# Side-chain chemistry at a minibinder interface with a DUF1768 protein

The target is a bacterial DUF1768 domain-containing protein, or possibly one domain of it: MGTIYFYKVNEDYGCFSNFSPHPFVLDGKRWPTSEHYFQAQKFFPTTPEYAEQIRLTLSPMKAANMGRSRKHPIRSDWEEQKDIVMKKAVLAKFQTHKDIRDTLISTGESILVEKTTSDFYWGCGRDGTGLNKLGLILMEIRANLK

The starting design is a helical minibinder of 74 residues: RLEDRFRARMQRLLDSAESSDEDGDEVEDEAWELLFRFQEEAERSGADGSAISRRLRQIFYEYYRRLKDVLKRR

Modelled complex:
Amino acid sequence: MGTIYFYKVNEDYGCFSNFSPHPFVLDGKRWPTSEHYFQAQKFFPTTPEYAEQIRLTLSPMKAANMGRSRKHPIRSDWEEQKDIVMKKAVLAKFQTHKDIRDTLISTGESILVEKTTSDFYWGCGRDGTGLNKLGLILMEIRANLK
Amino acid sequence: RLEDRFRARMQRLLDSAESSDEDGDEVEDEAWELLFRFQEEAERSGADGSAISRRLRQIFYEYYRRLKDVLKRR
């Protein structure tokens, strides 16, 4: 059992990144990446027009920037919902695309770690002490794929 | 062929980035926009849409690496 680090979309295991261009349908709408879904959900149902603008933006970097903006109020329950929202998006992405589903299964029992510098919640952070919530979600989904 | 058209568009973007002072973030956004537009077209192409979309991602990754290198050097 080893550890697999992932971060850049164009490198090995880049399909685990929320920026990977693996579109899916969720909530009756097409999402270009799981990042688009995650960021948009911060503003639904509070500011649905802004959530739609995030869905329609054509870069995951821009989606992330729009989601970090506080010019629009985010949903009051975001801190309670963010793990559920991420899990829902990542599940839909992997259910949609067989090739990345096979890649995820192929990692066996390996620990999956998002290699991040400043993000200590979703990834490992620069000193490796981060919570790695995205890695945990991926490993949970891997265990349940059949 | 959709893949050939996509490769040509990505090559033009790369060539433009080498000779331009356009904002690097905007160039990068354009690359992603091209990919998503071509993926939507591939999805409309019927039974082979998934396979075409995978090949578009492969082409994108090849050019995206080169594009990032060019933008870094500017």

The site consists largely of target loops. Binder helix 2 lies across target P21, P32 and the stretch from L58 to K62, and presents acidic side chains to target R30. Helix 3 meets target V9, N10, P21, H22 and D99. All structures and binding effects described here are predicted by computation, with no experimental measurement behind them. Every mutation is in the binder, and each candidate is built on the running best and compared with it.

## Binder position 36 and the surrounding surface

The first candidate is E33R+F36I+E43F+R57K. Binder E33 rests on target L58, F36 spans target P21, P32, T33, H36, L58 and P60, and E43 pairs with target R30. Binder R57 hydrogen-bonds to target H22 and the P21 backbone and forms a salt bridge with D99. With these mutations in place, the binder is predicted to underperform the running best by a wide margin. No reliable bound structure emerges, so the loss cannot be traced to any one change.

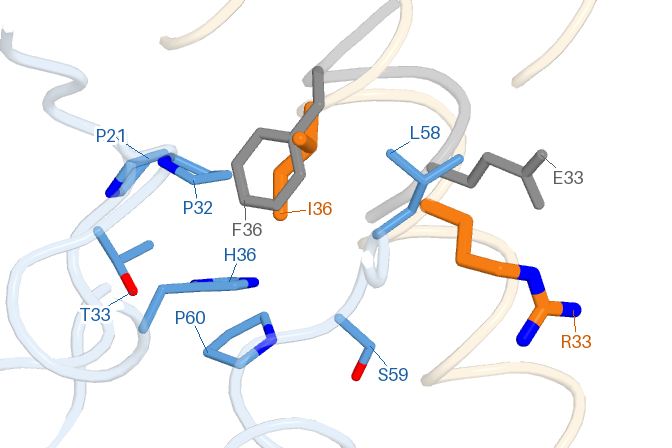
Binder F36I and E33R near target P32, H36 and L58, with old side chains gray, new ones orange and target residues blue. Here and below, any dashes link polar atoms that lie close in one sampled model; the description keeps to bonds found in a majority of the models.

Y61F+R65Y alters binder Y61, which lies against target V9, N10 and P21, and R65, which grazes N10. What the pair does in the model is reduce binding sharply. Yet F61 keeps the same partners and Y65 settles against N10, so the contacts do not explain the result.

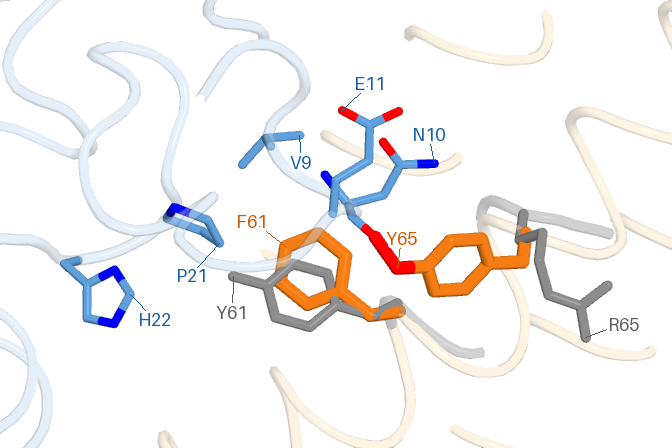
Binder Y61F and R65Y beside target V9, N10 and P21.

L35M+F36Y replaces binder L35, which rests on target P21, and the broadly engaged F36. This variant behaves as a severely compromised binder in the prediction. M35 still meets P21, but Y36 touches only target R30 and P32, and binder E40 loses its salt bridge to R30. The hydroxyl-bearing ring may shift toward R30 and disturb that pairing.

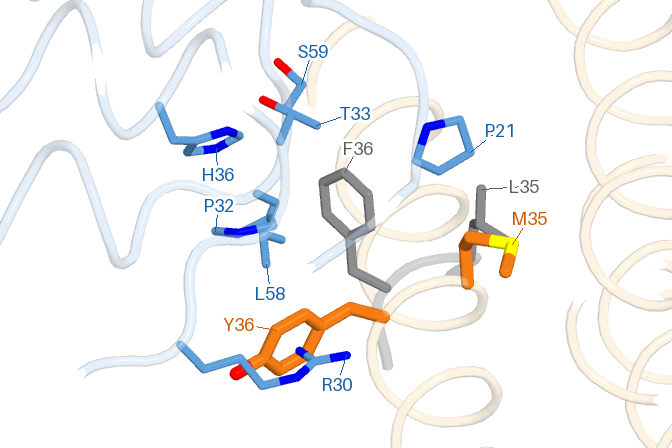
Binder F36Y and L35M near target P21, R30 and P32.

In D29N+E33K+F36V+Y61I, binder D29 gives up a charge that pairs with target K62. The other mutations replace E33 on target L58, F36 over the P32 patch and Y61 beside V9, N10 and P21. Predicted affinity turns out much lower. N29 keeps a hydrogen bond to target S59 but no salt bridge, V36 reaches only P32 and L58, and I61 only N10. Lost charge pairing and reduced coverage probably outweigh small packing gains elsewhere.

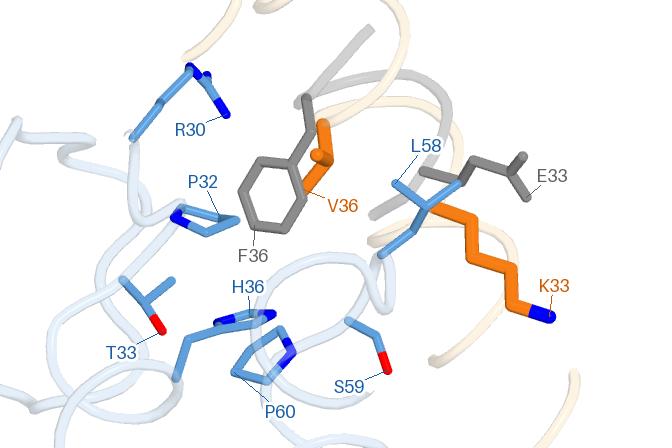
Binder F36V and E33K near target P32, H36 and L58.

Here E28F+F36N is examined, changing binder E28, which grazes target M61, and again the ring of F36. Modelled binding is essentially unaffected, and the starting design remains the running best. F28 finds no stable partner, while N36 touches target P32 and hydrogen-bonds to R30. That bond may compensate for the lost aromatic packing.

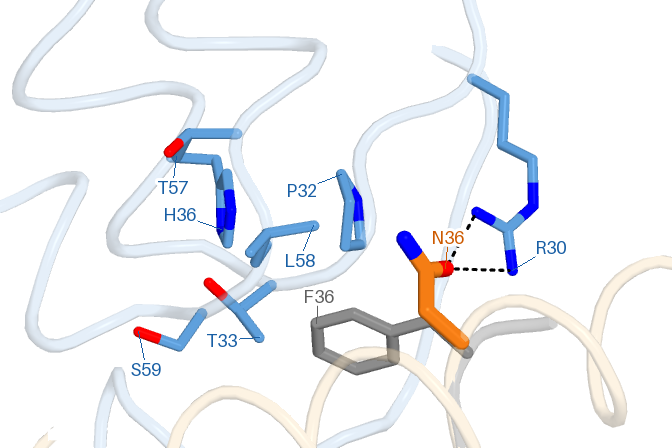
Binder F36N near target R30, P32 and L58.

## Target R30 and the loop at V9 and N10

E40D+Y61F shortens binder E40, which forms a salt bridge with target R30, and removes the hydroxyl from Y61 beside target V9, N10 and P21. With both in place, the binder is expected to underperform the running best. F61 retains its packing, but D40 hardly reaches R30, suggesting that the acid needs the length of glutamate. Y61F has now appeared in two unfavorable candidates, so the hydroxyl may matter too.

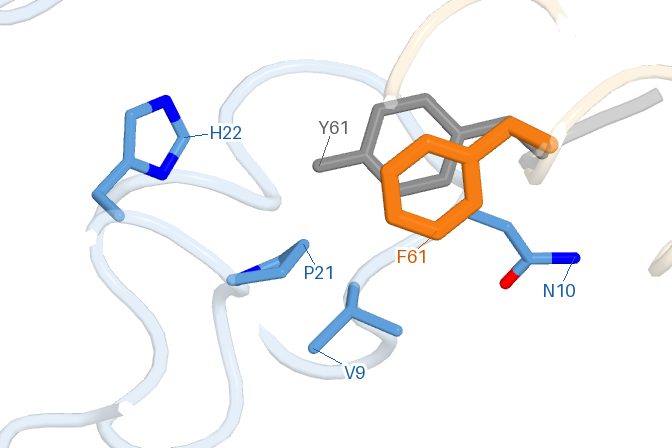
Binder Y61F beside target V9, N10 and P21.

W32A+F36M+E40G+E43T removes binder W32 from target V9, P21 and S59 to M61, F36 from the P32 patch, and both glutamates from R30. Its computed effect is to reduce binding drastically. The model finds no dependable placement, plausibly because nonpolar coverage and charge pairing disappear together.

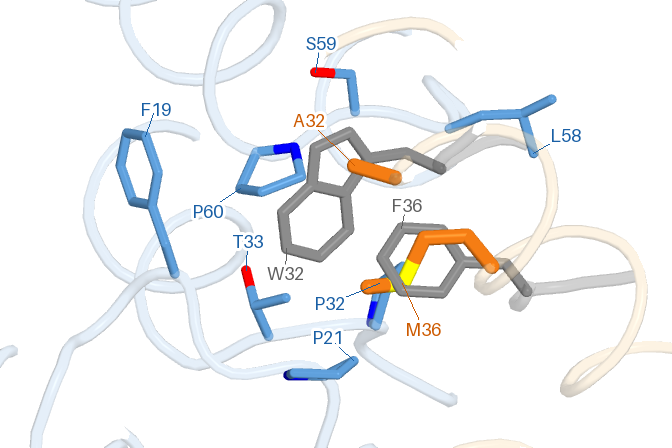
Binder F36M and W32A near target P21, P32 and P60.

R37Q+E40D+E43R+R57K changes binder R37, which has no lasting target contact, both partners of target R30, and R57 at target P21, H22 and D99. The variant is predicted to be a badly compromised binder, and its position on the target is unresolved. An arginine at 43 could repel R30, while lysine at 57 keeps the charge but lacks the branched hydrogen-bonding head of arginine.

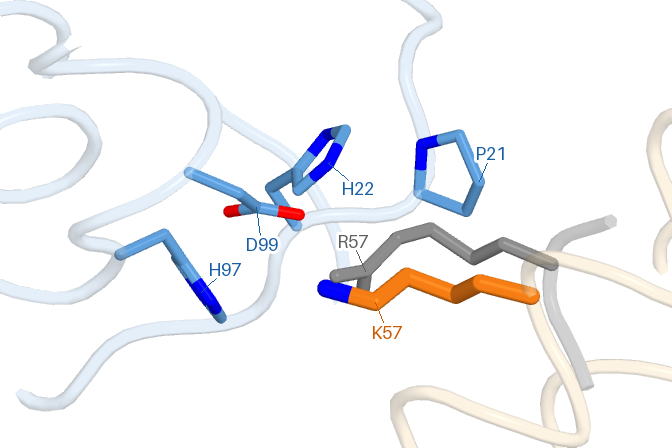
Binder R57K near target P21, H22 and D99.

E43T+Y61E replaces binder E43, paired with target R30, and Y61, packed against target V9, N10 and P21. Computed affinity falls far below that of the running best. T43 only brushes R30, E61 only brushes V9, and binder R57 loses its bond to the P21 backbone. A carboxylate is probably poor cover for valine and proline, and a short, neutral threonine cannot supply the salt bridge.

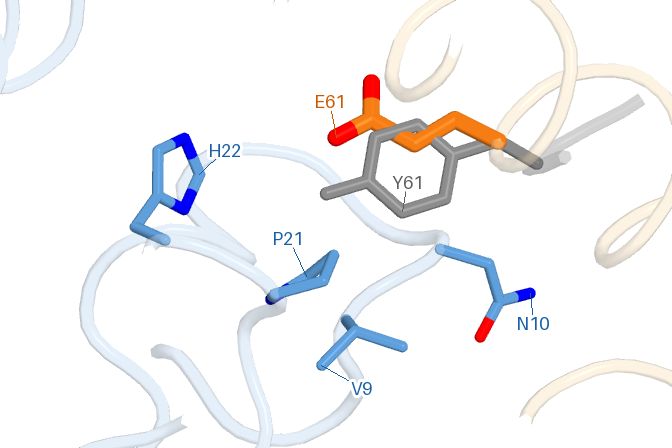
Binder Y61E beside target V9, N10 and P21.

## The middle of helix 2 and its supporting scaffold

W32R+L35D+F36T+Y61A replaces the binder side chains that surround target P21, including W32 and F36, which also cover P60. Predicted binding is greatly diminished, with no credible complex to inspect. Placing charges against proline rings while shrinking the neighboring side chains likely dismantles the hydrophobic center.

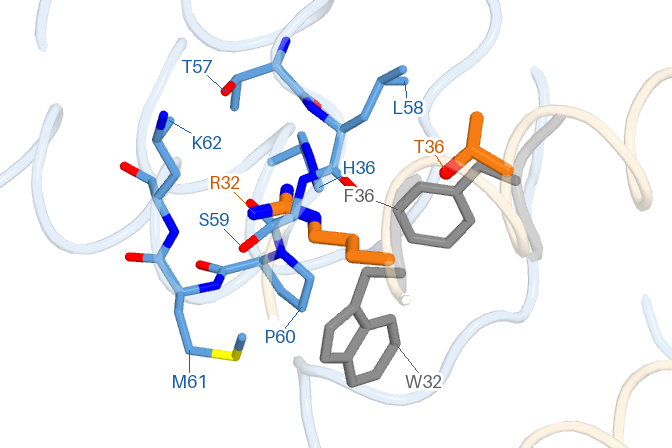
Binder F36T and W32R, laid onto the earlier design's pose, near target L58, P60 and M61.

E28D+E33R changes binder E28, at the edge of target M61, and E33, against L58. With this pair in place, the modelled binder underperforms the running best. D28 has no persistent contact, R33 still meets L58, and binder F36 loses touch with target H36. The charge reversal may be unwelcome near target K62, although the contacts show no direct repulsion.

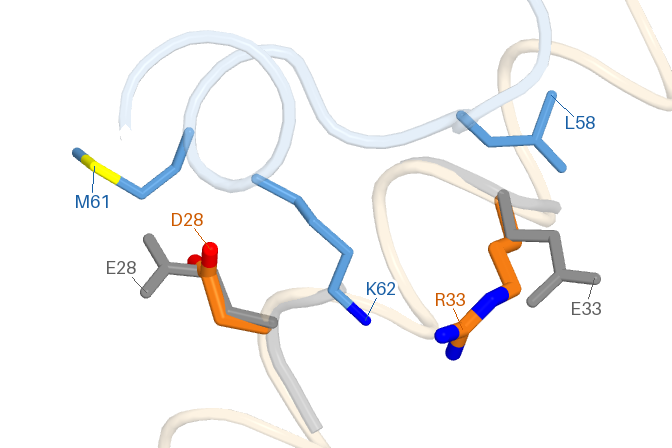
Binder E33R and E28D near target L58, M61 and K62.

W32I+R37F exchanges binder W32, spread over target V9, P21 and S59 to M61, along with the unengaged R37. What this does, by prediction, is weaken binding severely, leaving no trustworthy pose. Since only W32 had steady target contacts, it is the likelier source: isoleucine is hydrophobic but lacks the reach and flat face of an aromatic ring.

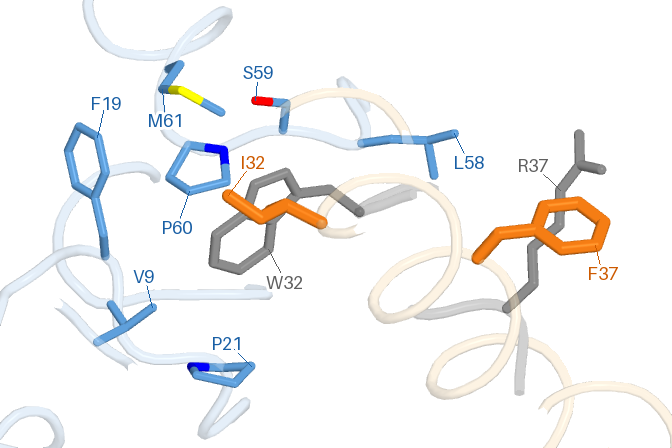
Binder W32I and R37F near target V9, P21 and P60.

S16R+A47P concerns binder S16 in helix 1 and A47 in the loop between helices 2 and 3, neither in steady contact with the target. The variant behaves as an improved binder in the model and becomes the running best. The new residues also stay off the target, so direct contacts offer no explanation. Proline might stiffen the loop, or arginine might stabilize helix 1.

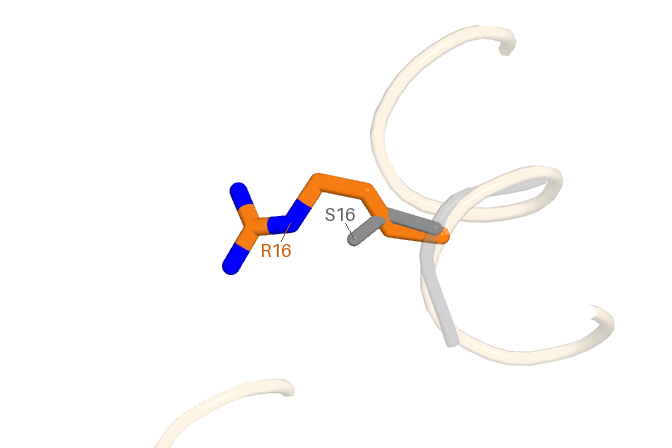
Binder S16R, with no target residue close enough to be drawn.

On this new background, E33M+F36M+Q39E+R65K changes binder E33 and F36 around target L58, Q39, which bonds to the target P21 backbone and touches P23, and R65 near N10. Expected affinity turns out far lower, and the binding geometry is uncertain. Glutamate cannot donate a hydrogen bond as glutamine does, which may contribute if the partner is the backbone carbonyl.

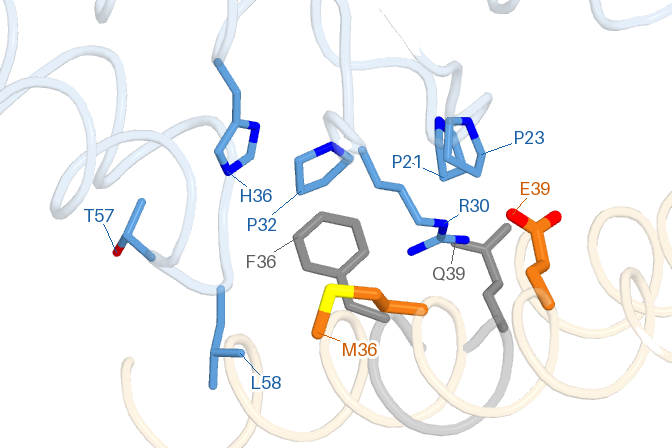
Binder F36M and Q39E near target P21, P23 and P32.

Next comes E28F+W32Y+F36N+Y64F. In the running best, binder E28 touches target M61, W32 covers V9, P21, S59 and P60, F36 covers the patch from P32 to L58, and Y64 skims V9 and N10. Predicted binding is enhanced, and all four mutations are carried forward.

Binder Y32 now hydrogen-bonds to the target F19 backbone while lying against S59, P60 and M61. N36 bonds to target R30, F64 packs against V9 and N10, and binder F60 comes to rest on target P21; F28 only grazes M61. Because E28F+F36N was neutral earlier, W32Y and Y64F are the likelier contributors, though the background differs and neither is isolated.

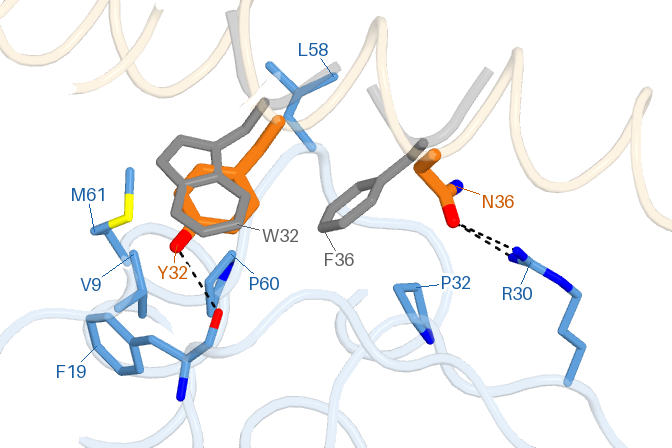
Binder W32Y and F36N near target F19, R30, P32 and P60.

## Target P21 and the rim along helix 3

Q39E+R57K+F64V+R65N alters binder Q39 and R57, both bonded to the target P21 backbone, together with F64 on target V9 and N10 and R65 at the edge of N10. With these in place, the binder is computed to fall far short of the running best. No convincing pose remains. Disturbing both backbone bonds while shrinking F64 is a plausible cause.

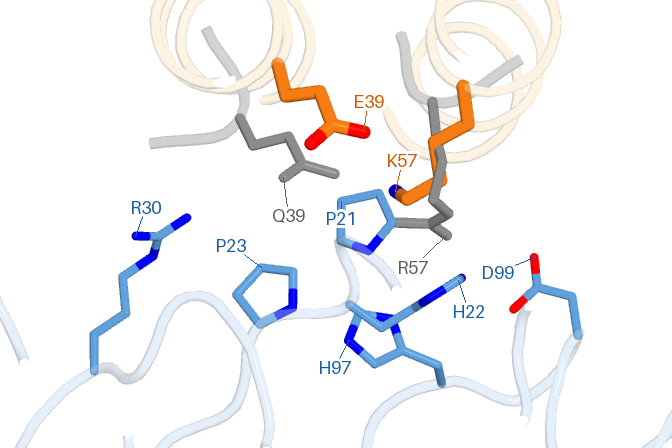
Binder R57K and Q39E near target P21, H22 and D99.

L35Y+N36D replaces binder L35 on target P21 and N36, which bonds to R30 and touches P32. The predicted effect is a steep drop in binding, with no well-defined complex. Aspartate might seem suited to R30, but binder E40 and E43 already crowd negative charge there. Alternatively, tyrosine may be too bulky for the space beside P21.

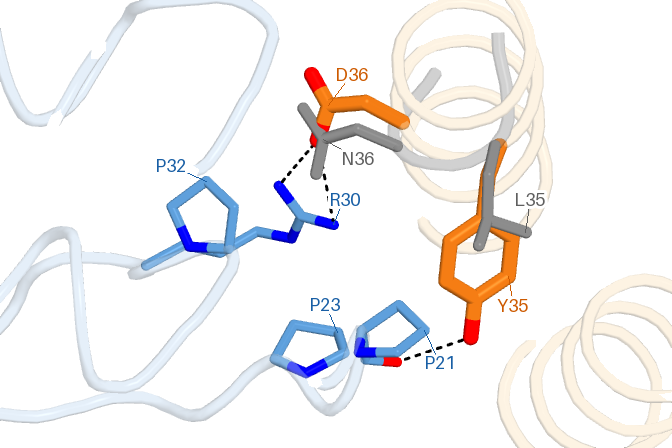
Binder N36D and L35Y near target P21, R30 and P32.

S50Q+K68E changes binder S50, which makes no regular target contact, and K68, which lies near the like-charged target K8. The variant behaves in the model as roughly equivalent to the running best and is not retained. E68 forms a salt bridge with K8, and Q50 brushes target H97. A charge pair at the rim may gain little because water competes for both partners.

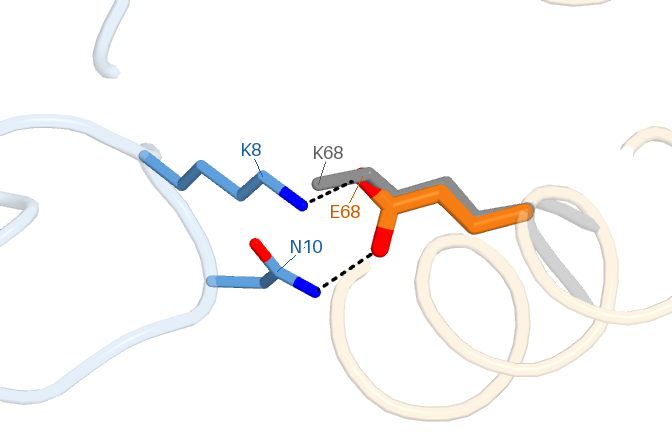
Binder K68E beside target K8 and N10.

S19A+S50Q replaces binder S19 in helix 1 and S50 in helix 3, both without stable target contacts. Predicted affinity is about unchanged, and the running best stands. A19 remains off the interface, while Q50 hydrogen-bonds to target H97. This peripheral bond probably just replaces bonds to water.

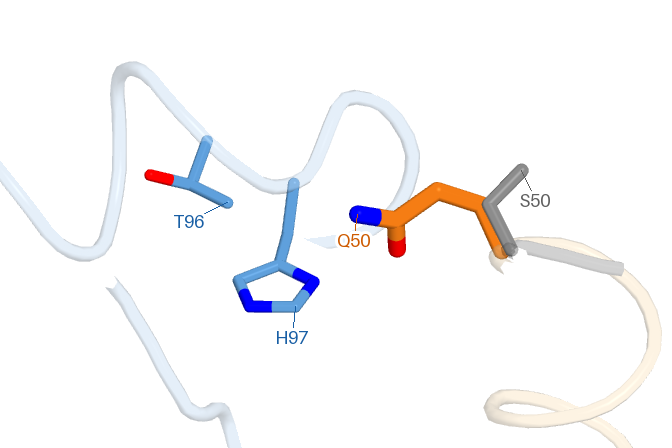
Binder S50Q beside target T96 and H97.

## The interface as a whole

The best design overall carries S16R+E28F+W32Y+F36N+A47P+Y64F. It is predicted to bind better than the starting design, and its interface is modelled with confidence: RLEDRFRARMQRLLDRAESSDEDGDEVFDEAYELLNRFQEEAERSGPDGSAISRRLRQIFYEYFRRLKDVLKRR

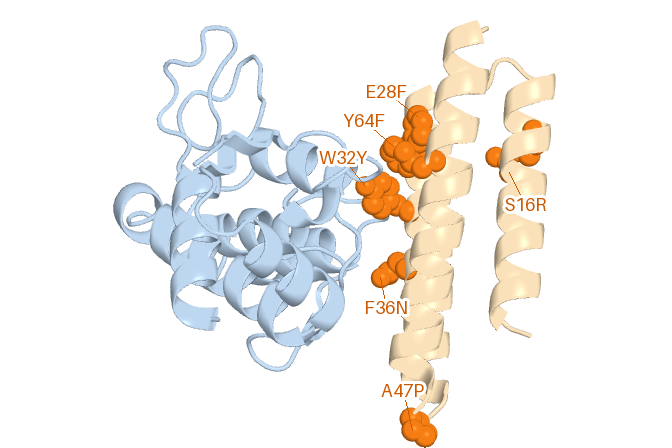
The final complex, with the target pale blue, the binder pale orange and the side chains that differ from the start as orange spheres.

The predictions favor nonpolar coverage of target P21, V9 and P60, bordered by well-placed polar groups. Binder position 32 appears to need an aromatic ring, with tyrosine also reaching the target F19 backbone. L35, F60, Y61 and F64 complete the cover over target P21, V9 and N10. Position 36 accommodates either phenylalanine for broad packing or asparagine for a bond to target R30.

Among polar residues, the models favor binder Q39 and R57 at the target P21 backbone, with R57 also engaging H22 and D99. They favor full-length glutamates at 40 and 43 opposite target R30, D29 beside target S59, and E33 against L58. Added polar contacts from binder positions 50 and 68 bring no evident predicted gain.

Because every candidate combines mutations, the warnings apply to patterns more than to single changes. The predictions disfavor non-aromatic residues at binder position 32, charges in the hydrophobic center, replacement of L35 or Y61, shortened or reversed acids opposite target R30, and Q39E or R57K beside the target P21 backbone.